# Mutating a minibinder against a protein-tyrosine-phosphatase

The target is a protein-tyrosine-phosphatase from Actinomycetota: MVDLVSSVGPVEPPPDPTRPVVCFLCTGNAARSVMAAAMLARLTDAVDIRSAGTHVIEGQPPSVRVRRALERHGLSAPWHRSRQMGLDQVEGADLIVAMEPDNVAWLRRTHPEGAARTGTLIRLARELEPGPAPLAQRVAALGLAAVEVGSDEEVVDPAAGDQAAYDRCADELAPLVAELARRL

The starting minibinder is: QRRYREVSEEEFEQIVENIEEYLEEEPDVDDDEAYFLVHQIAGGNPELYKRLKDAVEPYLEERRRRRRRQ

The predicted pose of the binder on its target:
């Protein structure tokens, strides 16, 4: 463990250079990507897990509604603080898992160098081949930079809704993240 | 895919009601968290952000007045 003390914000484990980095991407890094990251972290230690957003006010902890939705699944994200996806996060991710077509479009426009490693959760849960080949090879086989991303590939942002919307979002995410975990 | 989805007047009103309901249910949520939620809903649309912020601000002012009167 190298120098965890040097971190002043939310603590992330040091990168393991032998483990791929999976970064969940939603709009605010406030609900969907937070919940997906917590779900994946419980299911596997085969990857390092990050999350970020396309349009973020940084440094915000999970809201009451996010915490309640996670608690229904036996999860929490007490160390999460919202963060903007930037060049460092894009370059550091072996796979970027978006929550909706607009997130992919934003990534393609803003960070085109990451486009080949970016797909929606729904698409990846359906199309990513499970091992044993290295993750990078399996991701490259999907041709993600060029795919047409359909409106059916959206996990709807619960932010405009009530607590039930957050709970339904978590309920939708759980099986998708479990299938992604199986394929990672 | 377009960057900014259109929001109908009915949808806008429902969004404002959901924000106000959240704030009423959670009296410890401060103004910064309320504006963070507005920003998240706006999804990078600056016009929608301003509309929502303007719509929610009177409710936040009234909530602050209630706390001072208690």
């Amino acid at each position: 463990m190298v120098d965890l003390v040097s971190s002043v914000g939310p603590v992330e484990p040091p990168p393991d250079p032998t483990r791929p980095v999976v970064c969940f991407l939603c709009t605010g890094n406030a609900a969907r990507s937070v919940m997906a990251a917590a779900m994946l972290a419980r299911l596997t230690d085969a990857v390092d897990i990050r999350s970020a957003g396309t349009h973020v006010i940084e440094g915000q902890p999970p809201s009451v509604r996010v915490r309640r939705a996670l608690e229904r699944h036996g999860l929490s994200a007490p160390w999460h603080r919202s963060r903007q996806m930037g060049l460092d996060q894009v370059e550091g991710a072996d796979l970027i898992v978006a929550m909706e077509p607009d997130n992919v479009a934003w990534l393609r426009r803003t960070h085109p160098e990451g486009a080949a490693r970016t797909g929606t959760l729904i698409r990846l849960a359906r199309e990513l081949e499970p091992g044993p080949a290295p993750l990078a090879q399996r991701v490259a086989a999907l041709g993600l930079a060029a795919v047409e991303v359909g409106s059916d590939e959206e996990v709807v942002d619960p932010a405009a809704g009530d607590q039930a919307a957050y709970d339904r979002c978590a309920d939708e995410l759980a099986p998708l993240v479990a299938e992604l975990a199986r394929r990672l | 895919q377009r960057r900014y989805r259109e929001v109908s007047e009915e949808e806008f009103e429902q969004i404002v009601e959901n924000i106000e309901e959240y704030l009423e249910e959670e009296p410890d949520v401060d103004d910064d968290e309320a504006y963070f939620l507005v920003h998240q809903i706006a999804g990078g649309n600056p016009e929608l952000y301003k509309r929502l912020k303007d719509a929610v601000e009177p409710y936040l002012e009234e909530r602050r007045r209630r706390r001072r009167r208690q």

All structures and binding outcomes here are computed, and none has been tested experimentally.

## E26->Q and Q40->L

Problem: The binder's loop residue E26 touches target V64 and forms a salt bridge with R68. Its Q40, in helix 2, contacts target A30 and A159 and hydrogen-bonds to D157. Do E26->Q and Q40->L sacrifice predicted binding strength?

Solution: Yes, heavily, and no reliable pose emerges. Glutamine lacks the charge for a salt bridge and leucine's side chain cannot hydrogen-bond, so either loss could be responsible. The starting sequence remains the working design.

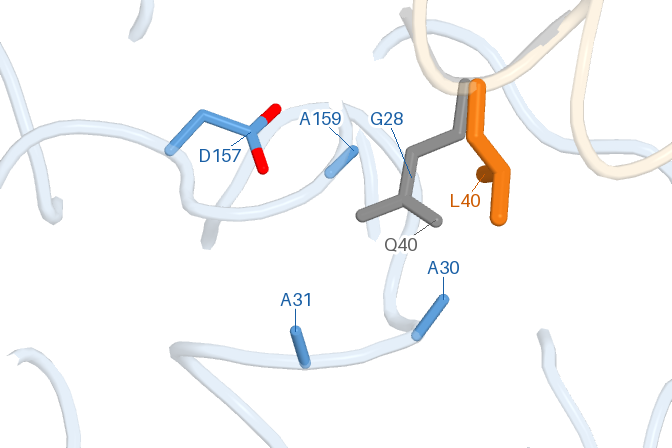
Q40->L near target A30, D157 and A159, with the old side chain gray, the new one orange and target residues blue. Only one of the repeated predictions is pictured each time, with dashes for its possible hydrogen bonds; the text goes by what most predictions agree on, which may be fewer bonds.

## Q1->L and E21->N

Problem: The binder's terminal Q1 grazes target A105, and E21 in helix 1 grazes target R65 and D162. Is the Q1->L, E21->N variant worth pursuing for binding?

Solution: Not for binding, which is predicted to be about unchanged. Neither new residue holds a contact, though binder E33 now meets target S63. The original contacts probably contribute little, and the working design stays.

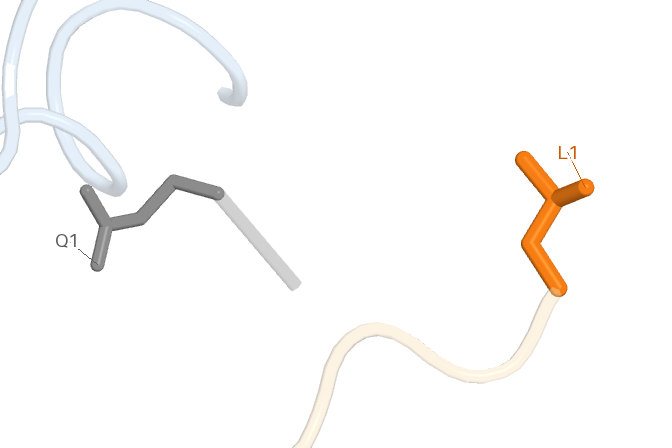
Q1->L, with the old binder superimposed on the new pose and no target residue near enough to show.

## R3->Y and E26->W

Problem: Binder R3, in the opening loop, has no lasting target contact, while E26 sits against target V64 and R68. How does predicted binding shift, if at all, with R3->Y and E26->W?

Solution: It shifts sharply downward, leaving no dependable pose. Tryptophan is bulky and cannot balance R68's charge, which makes it the likelier cause, though R3->Y is not cleared. Both are dropped.

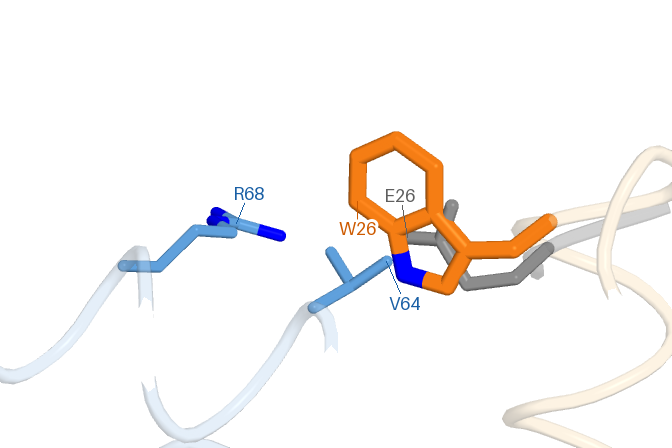
E26->W beside target V64 and R68.

## R2->E and Q40->N

Problem: Binder R2, also in the opening loop, brushes target D102, and Q40 reaches target A30, A159 and D157. Do R2->E and Q40->N cost predicted binding strength?

Solution: No, strength improves, and this variant becomes the working design. E2 forms a salt bridge with target R109, while the shorter N40 only skims G28, A30, D157 and A159. Binder L37 and H39 lose their packing against target A159 and H55, respectively. The new charge pair may help, or a smaller polar residue may fit position 40 better; their effects cannot be separated.

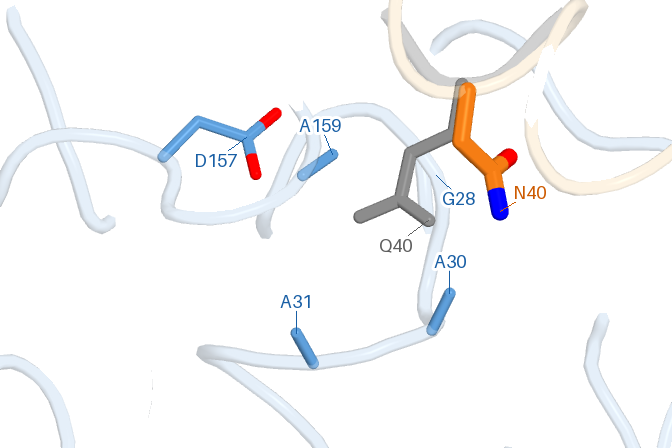
Q40->N among target G28, A30, D157 and A159.

## E2->K and F36->L

Problem: Binder E2 pairs with target R109, and F36 in helix 2 lies against target A30, I57 and Q60. Is the E2->K, F36->L variant worth pursuing?

Solution: Not for binding, as the prediction hardly moves. K2 has no stable contact, and L36 keeps I57 and Q60 but leaves A30. Neither the salt bridge nor the aromatic ring seems essential, although opposing effects could cancel. The working design keeps E2 and F36.

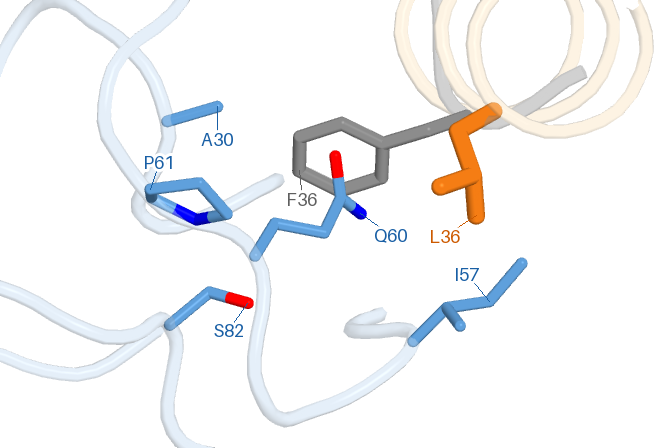
F36->L near target A30, I57 and Q60.

## E26->R and H39->F

Problem: Binder E26 pairs with target R68, and H39 in helix 2 rests on target V56 and I57. Which way, if any, do E26->R and H39->F move predicted binding?

Solution: Far downward, with no trustworthy pose, so neither is kept. Arginine puts a positive charge opposite R68, plausibly turning attraction into repulsion. Phenylalanine's own effect is unknown.

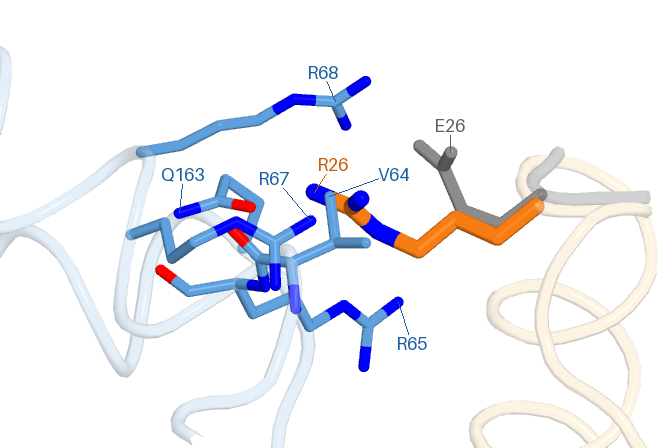
E26->R near target V64, R65 and R68, with the variant overlaid on the earlier pose.

## E26->K and I41->V

Problem: Binder I41, in helix 2, covers target A159 and A160, while E26 meets target V64 and R68. Do E26->K and I41->V sacrifice predicted strength?

Solution: Yes, a great deal, and the pose is again unresolved. Lysine repeats the charge reversal facing R68, while valine offers the two alanines one carbon fewer. The reversal is the stronger suspect, and both are discarded.

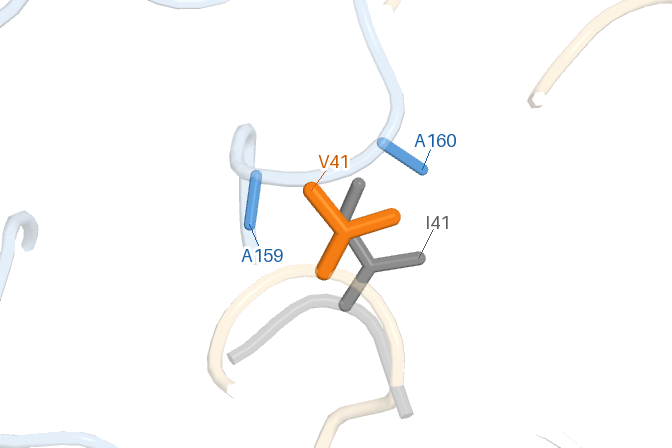
I41->V beside target A159 and A160, with the variant overlaid on the earlier pose.

## N40->L and I41->L

Problem: Binder N40 lightly touches target G28, A30, D157 and A159, and its neighbor I41 contacts target A159 and A160. Is the N40->L, I41->L variant worth pursuing?

Solution: No, it is predicted to bind far worse and has no convincing pose. Leucine at 40 has now appeared in two poor variants, perhaps because it puts a nonpolar group beside charged D157. The altered branching at 41 may also matter. N40 and I41 stay.

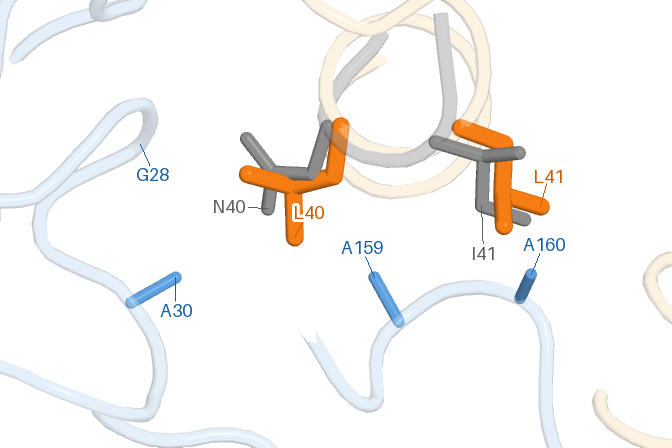
N40->L and I41->L near target G28, A30, A159 and A160.

## N40->I and G43->L

Problem: Binder N40 skims the target around A30 and D157, and G43, in the loop after helix 2, grazes target T27 and H55. What do N40->I and G43->L do to predicted binding?

Solution: It falls steeply, and both are rejected. I40 does pack against target G28, A30 and A159, and L43 brushes T27 and D157, so closer contact is not enough. Position 40 may need polarity, or the loop may need glycine's flexibility.

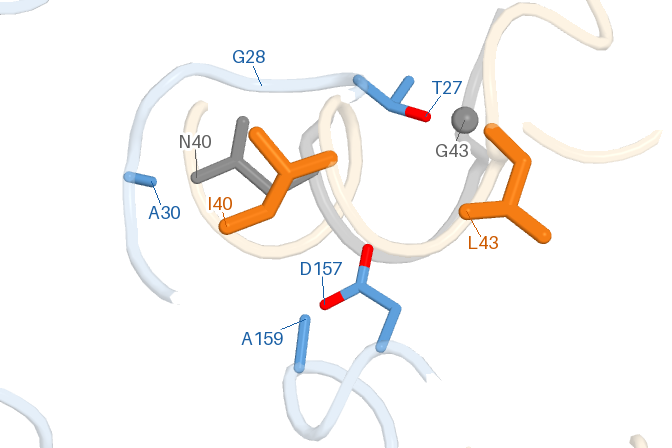
N40->I and G43->L near target T27, G28, A30, D157 and A159.

## Y22->F and L37->I

Problem: Binder Y22, in helix 1, lies against target V64 and R65 and hydrogen-bonds to V64's backbone. L37, in helix 2, grazes target A159 and Y166. Do Y22->F and L37->I cost predicted strength?

Solution: Yes, substantially, so the working design stands. F22 keeps the packing but loses the hydrogen bond, and I37 has no lasting contact. Binder E33 gains contact with target S63 and a hydrogen bond to V64's backbone, while binder N18 leaves target G161. Tyrosine's missing hydroxyl is a plausible cause, though not an isolated one.

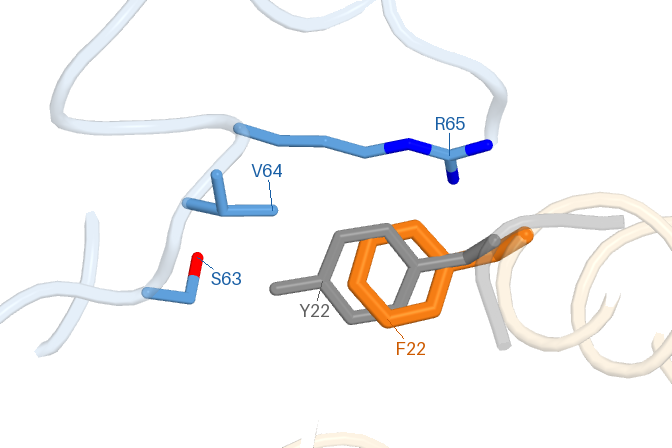
Y22->F beside target S63, V64 and R65.

## N18->H and E26->Q

Problem: Binder N18, in helix 1, hydrogen-bonds to the backbone of target A160 and touches G161, while E26 pairs with target R68. Is the N18->H, E26->Q variant worth pursuing?

Solution: No, its predicted binding is much weaker and its pose uncertain, so it is set aside. Histidine may not reproduce asparagine's hydrogen bond, but neutralizing E26, also part of an earlier collapse, could suffice.

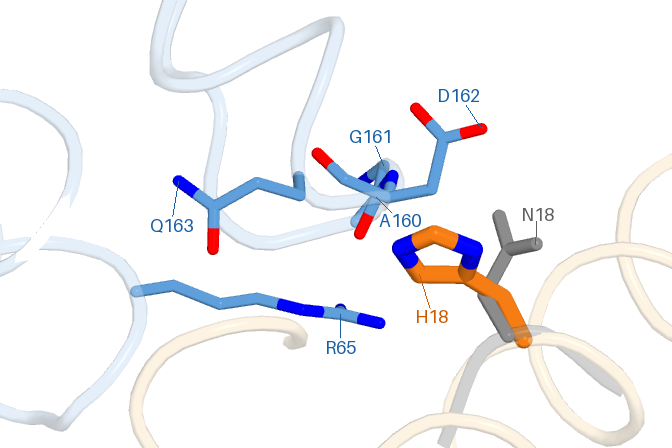
N18->H near target R65, A160, G161 and D162, with the variant overlaid on the earlier pose.

## I15->A and F36->N

Problem: Binder I15, in helix 1, rests on target A160, and F36 contacts target A30, I57 and Q60. How does predicted binding shift, if at all, with I15->A and F36->N?

Solution: It shifts upward, giving a new working design. A15 only brushes A160, N36 retains just Q60, and binder N18 gains contact with target D162. Smaller side chains may let the helices settle better, and asparagine may suit polar Q60. The contacts do not fully explain the gain, and neither mutation earns sole credit.

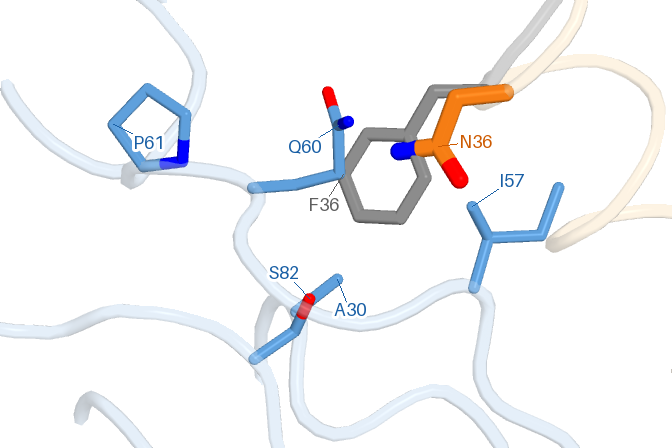
F36->N near target A30, I57 and Q60.

## E6->K and D30->T

Problem: The binder's loop residues E6 and D30 make no persistent target contact. Do E6->K and D30->T sacrifice predicted strength?

Solution: Yes, severely, and no reliable pose remains. Direct contacts cannot account for this. Making the binder more positive may disfavor an arginine-bearing site, or the mutations may disturb its fold. Neither is carried forward.

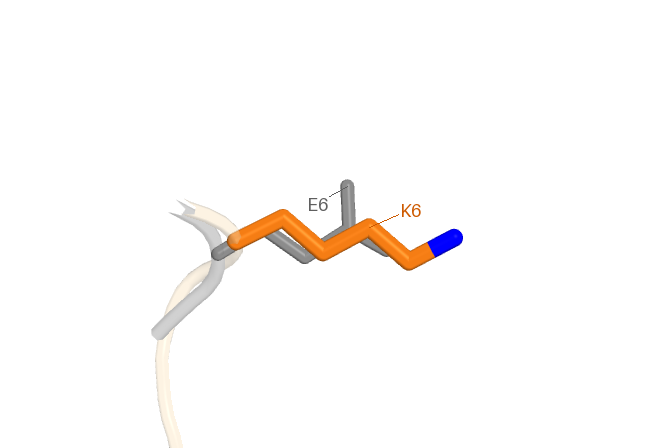
E6->K, with the variant overlaid on the earlier pose and no target residue near enough to show.

## Y22->W and E26->D

Problem: Binder Y22 touches target V64 and R65 and hydrogen-bonds to V64's backbone, while E26 meets target V64 and R68. Is the Y22->W, E26->D variant worth pursuing?

Solution: No, it is predicted to bind far worse and is dropped. W22 lies against S63 and R65 without the hydrogen bond. D26 still touches V64 but makes no salt bridge, probably because aspartate is too short. Either loss could matter.

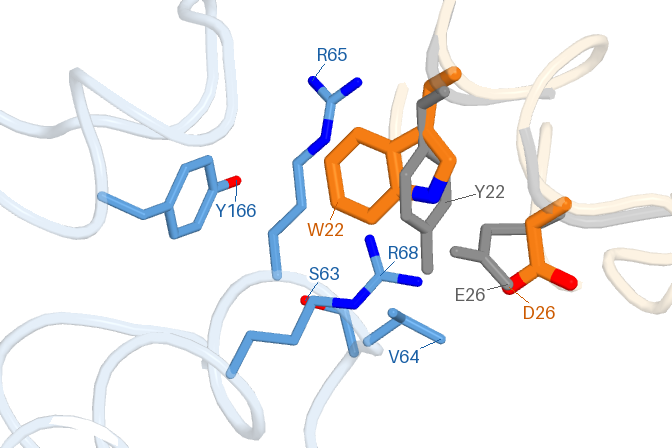
Y22->W and E26->D near target S63, V64, R65 and R68.

## E20->K and L37->Q

Problem: Binder E20, in helix 1, has no regular target contact, and L37 grazes target A159 and Y166. Where do E20->K and L37->Q take predicted binding?

Solution: Sharply downward, so neither is adopted. K20 remains out of contact, Q37 hydrogen-bonds to target Y166, and binder E2 gains packing against target R109. However, binder N18 and Y22 lose their packing against target D162 and V64, respectively. Helix 1 may sit less well, or the added positive charge may hurt.

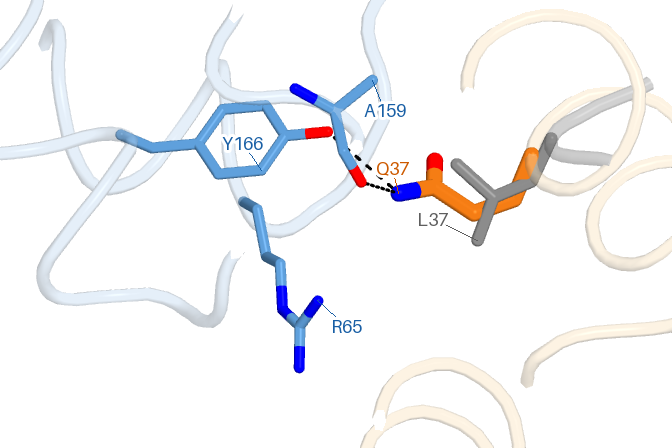
L37->Q near target R65, A159 and Y166.

## Y22->W and G44->N

Problem: Binder Y22 contacts target V64 and R65, and the loop residue G44 brushes target H55. Do Y22->W and G44->N cost predicted strength?

Solution: Yes, greatly, with no dependable pose, and both are rejected. Every replacement of Y22 removes its hydroxyl and accompanies a large decline, which suggests that group matters. Losing a flexible glycine could also contribute.

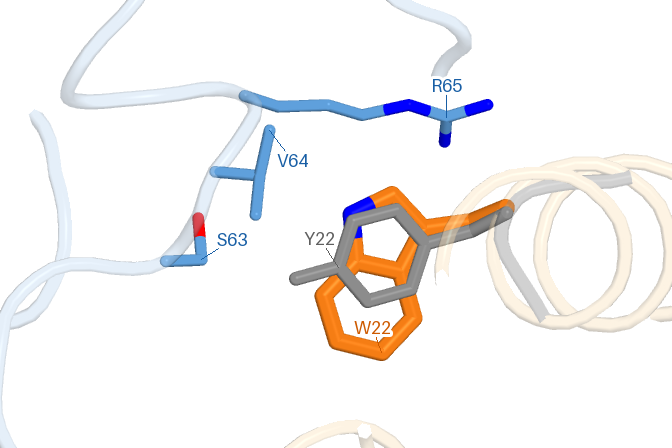
Y22->W beside target S63, V64 and R65, with the variant overlaid on the earlier pose.

## The final design

The best design carries R2->E, I15->A, F36->N and Q40->N, and is predicted to bind far better than the start, with a confidently modelled interface: QERYREVSEEEFEQAVENIEEYLEEEPDVDDDEAYNLVHNIAGGNPELYKRLKDAVEPYLEERRRRRRRQ

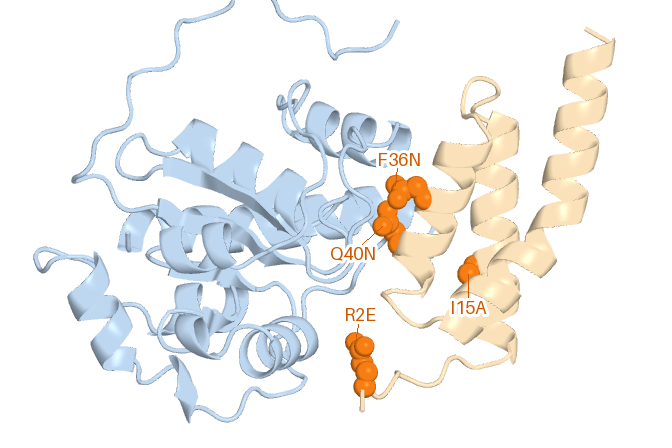
The whole final complex, with the target pale blue, the binder pale orange and side chains that differ from the start as orange spheres.

## What this target wants

The predictions favor glutamate at binder position 26, with the charge and reach to pair with target R68, and tyrosine at 22, which packs against target V64 and R65 and hydrogen-bonds to V64's backbone. Binder N18 holds the target's A160 to D162 loop, hydrogen-bonding to A160's backbone, and in the final model its own backbone bonds to target R65. On helix 2, H39 covers target V56 and I57, and nonpolar I41 covers target A159 and A160.

Smaller residues are favored at binder positions 15, 36 and 40: alanine at the first and polar asparagine at the other two. Binder E2 ends up with a salt bridge to target R109 and a hydrogen bond to H55, but appears replaceable.

The predictions argue against replacing binder E26 or Y22 and against nonpolar residues at 40. More tentatively, they discourage changing L37, replacing G43 or G44, and swapping acids for lysine at 6 or 20. Because every variant pairs two mutations, the patterns that recur are the firmest guide.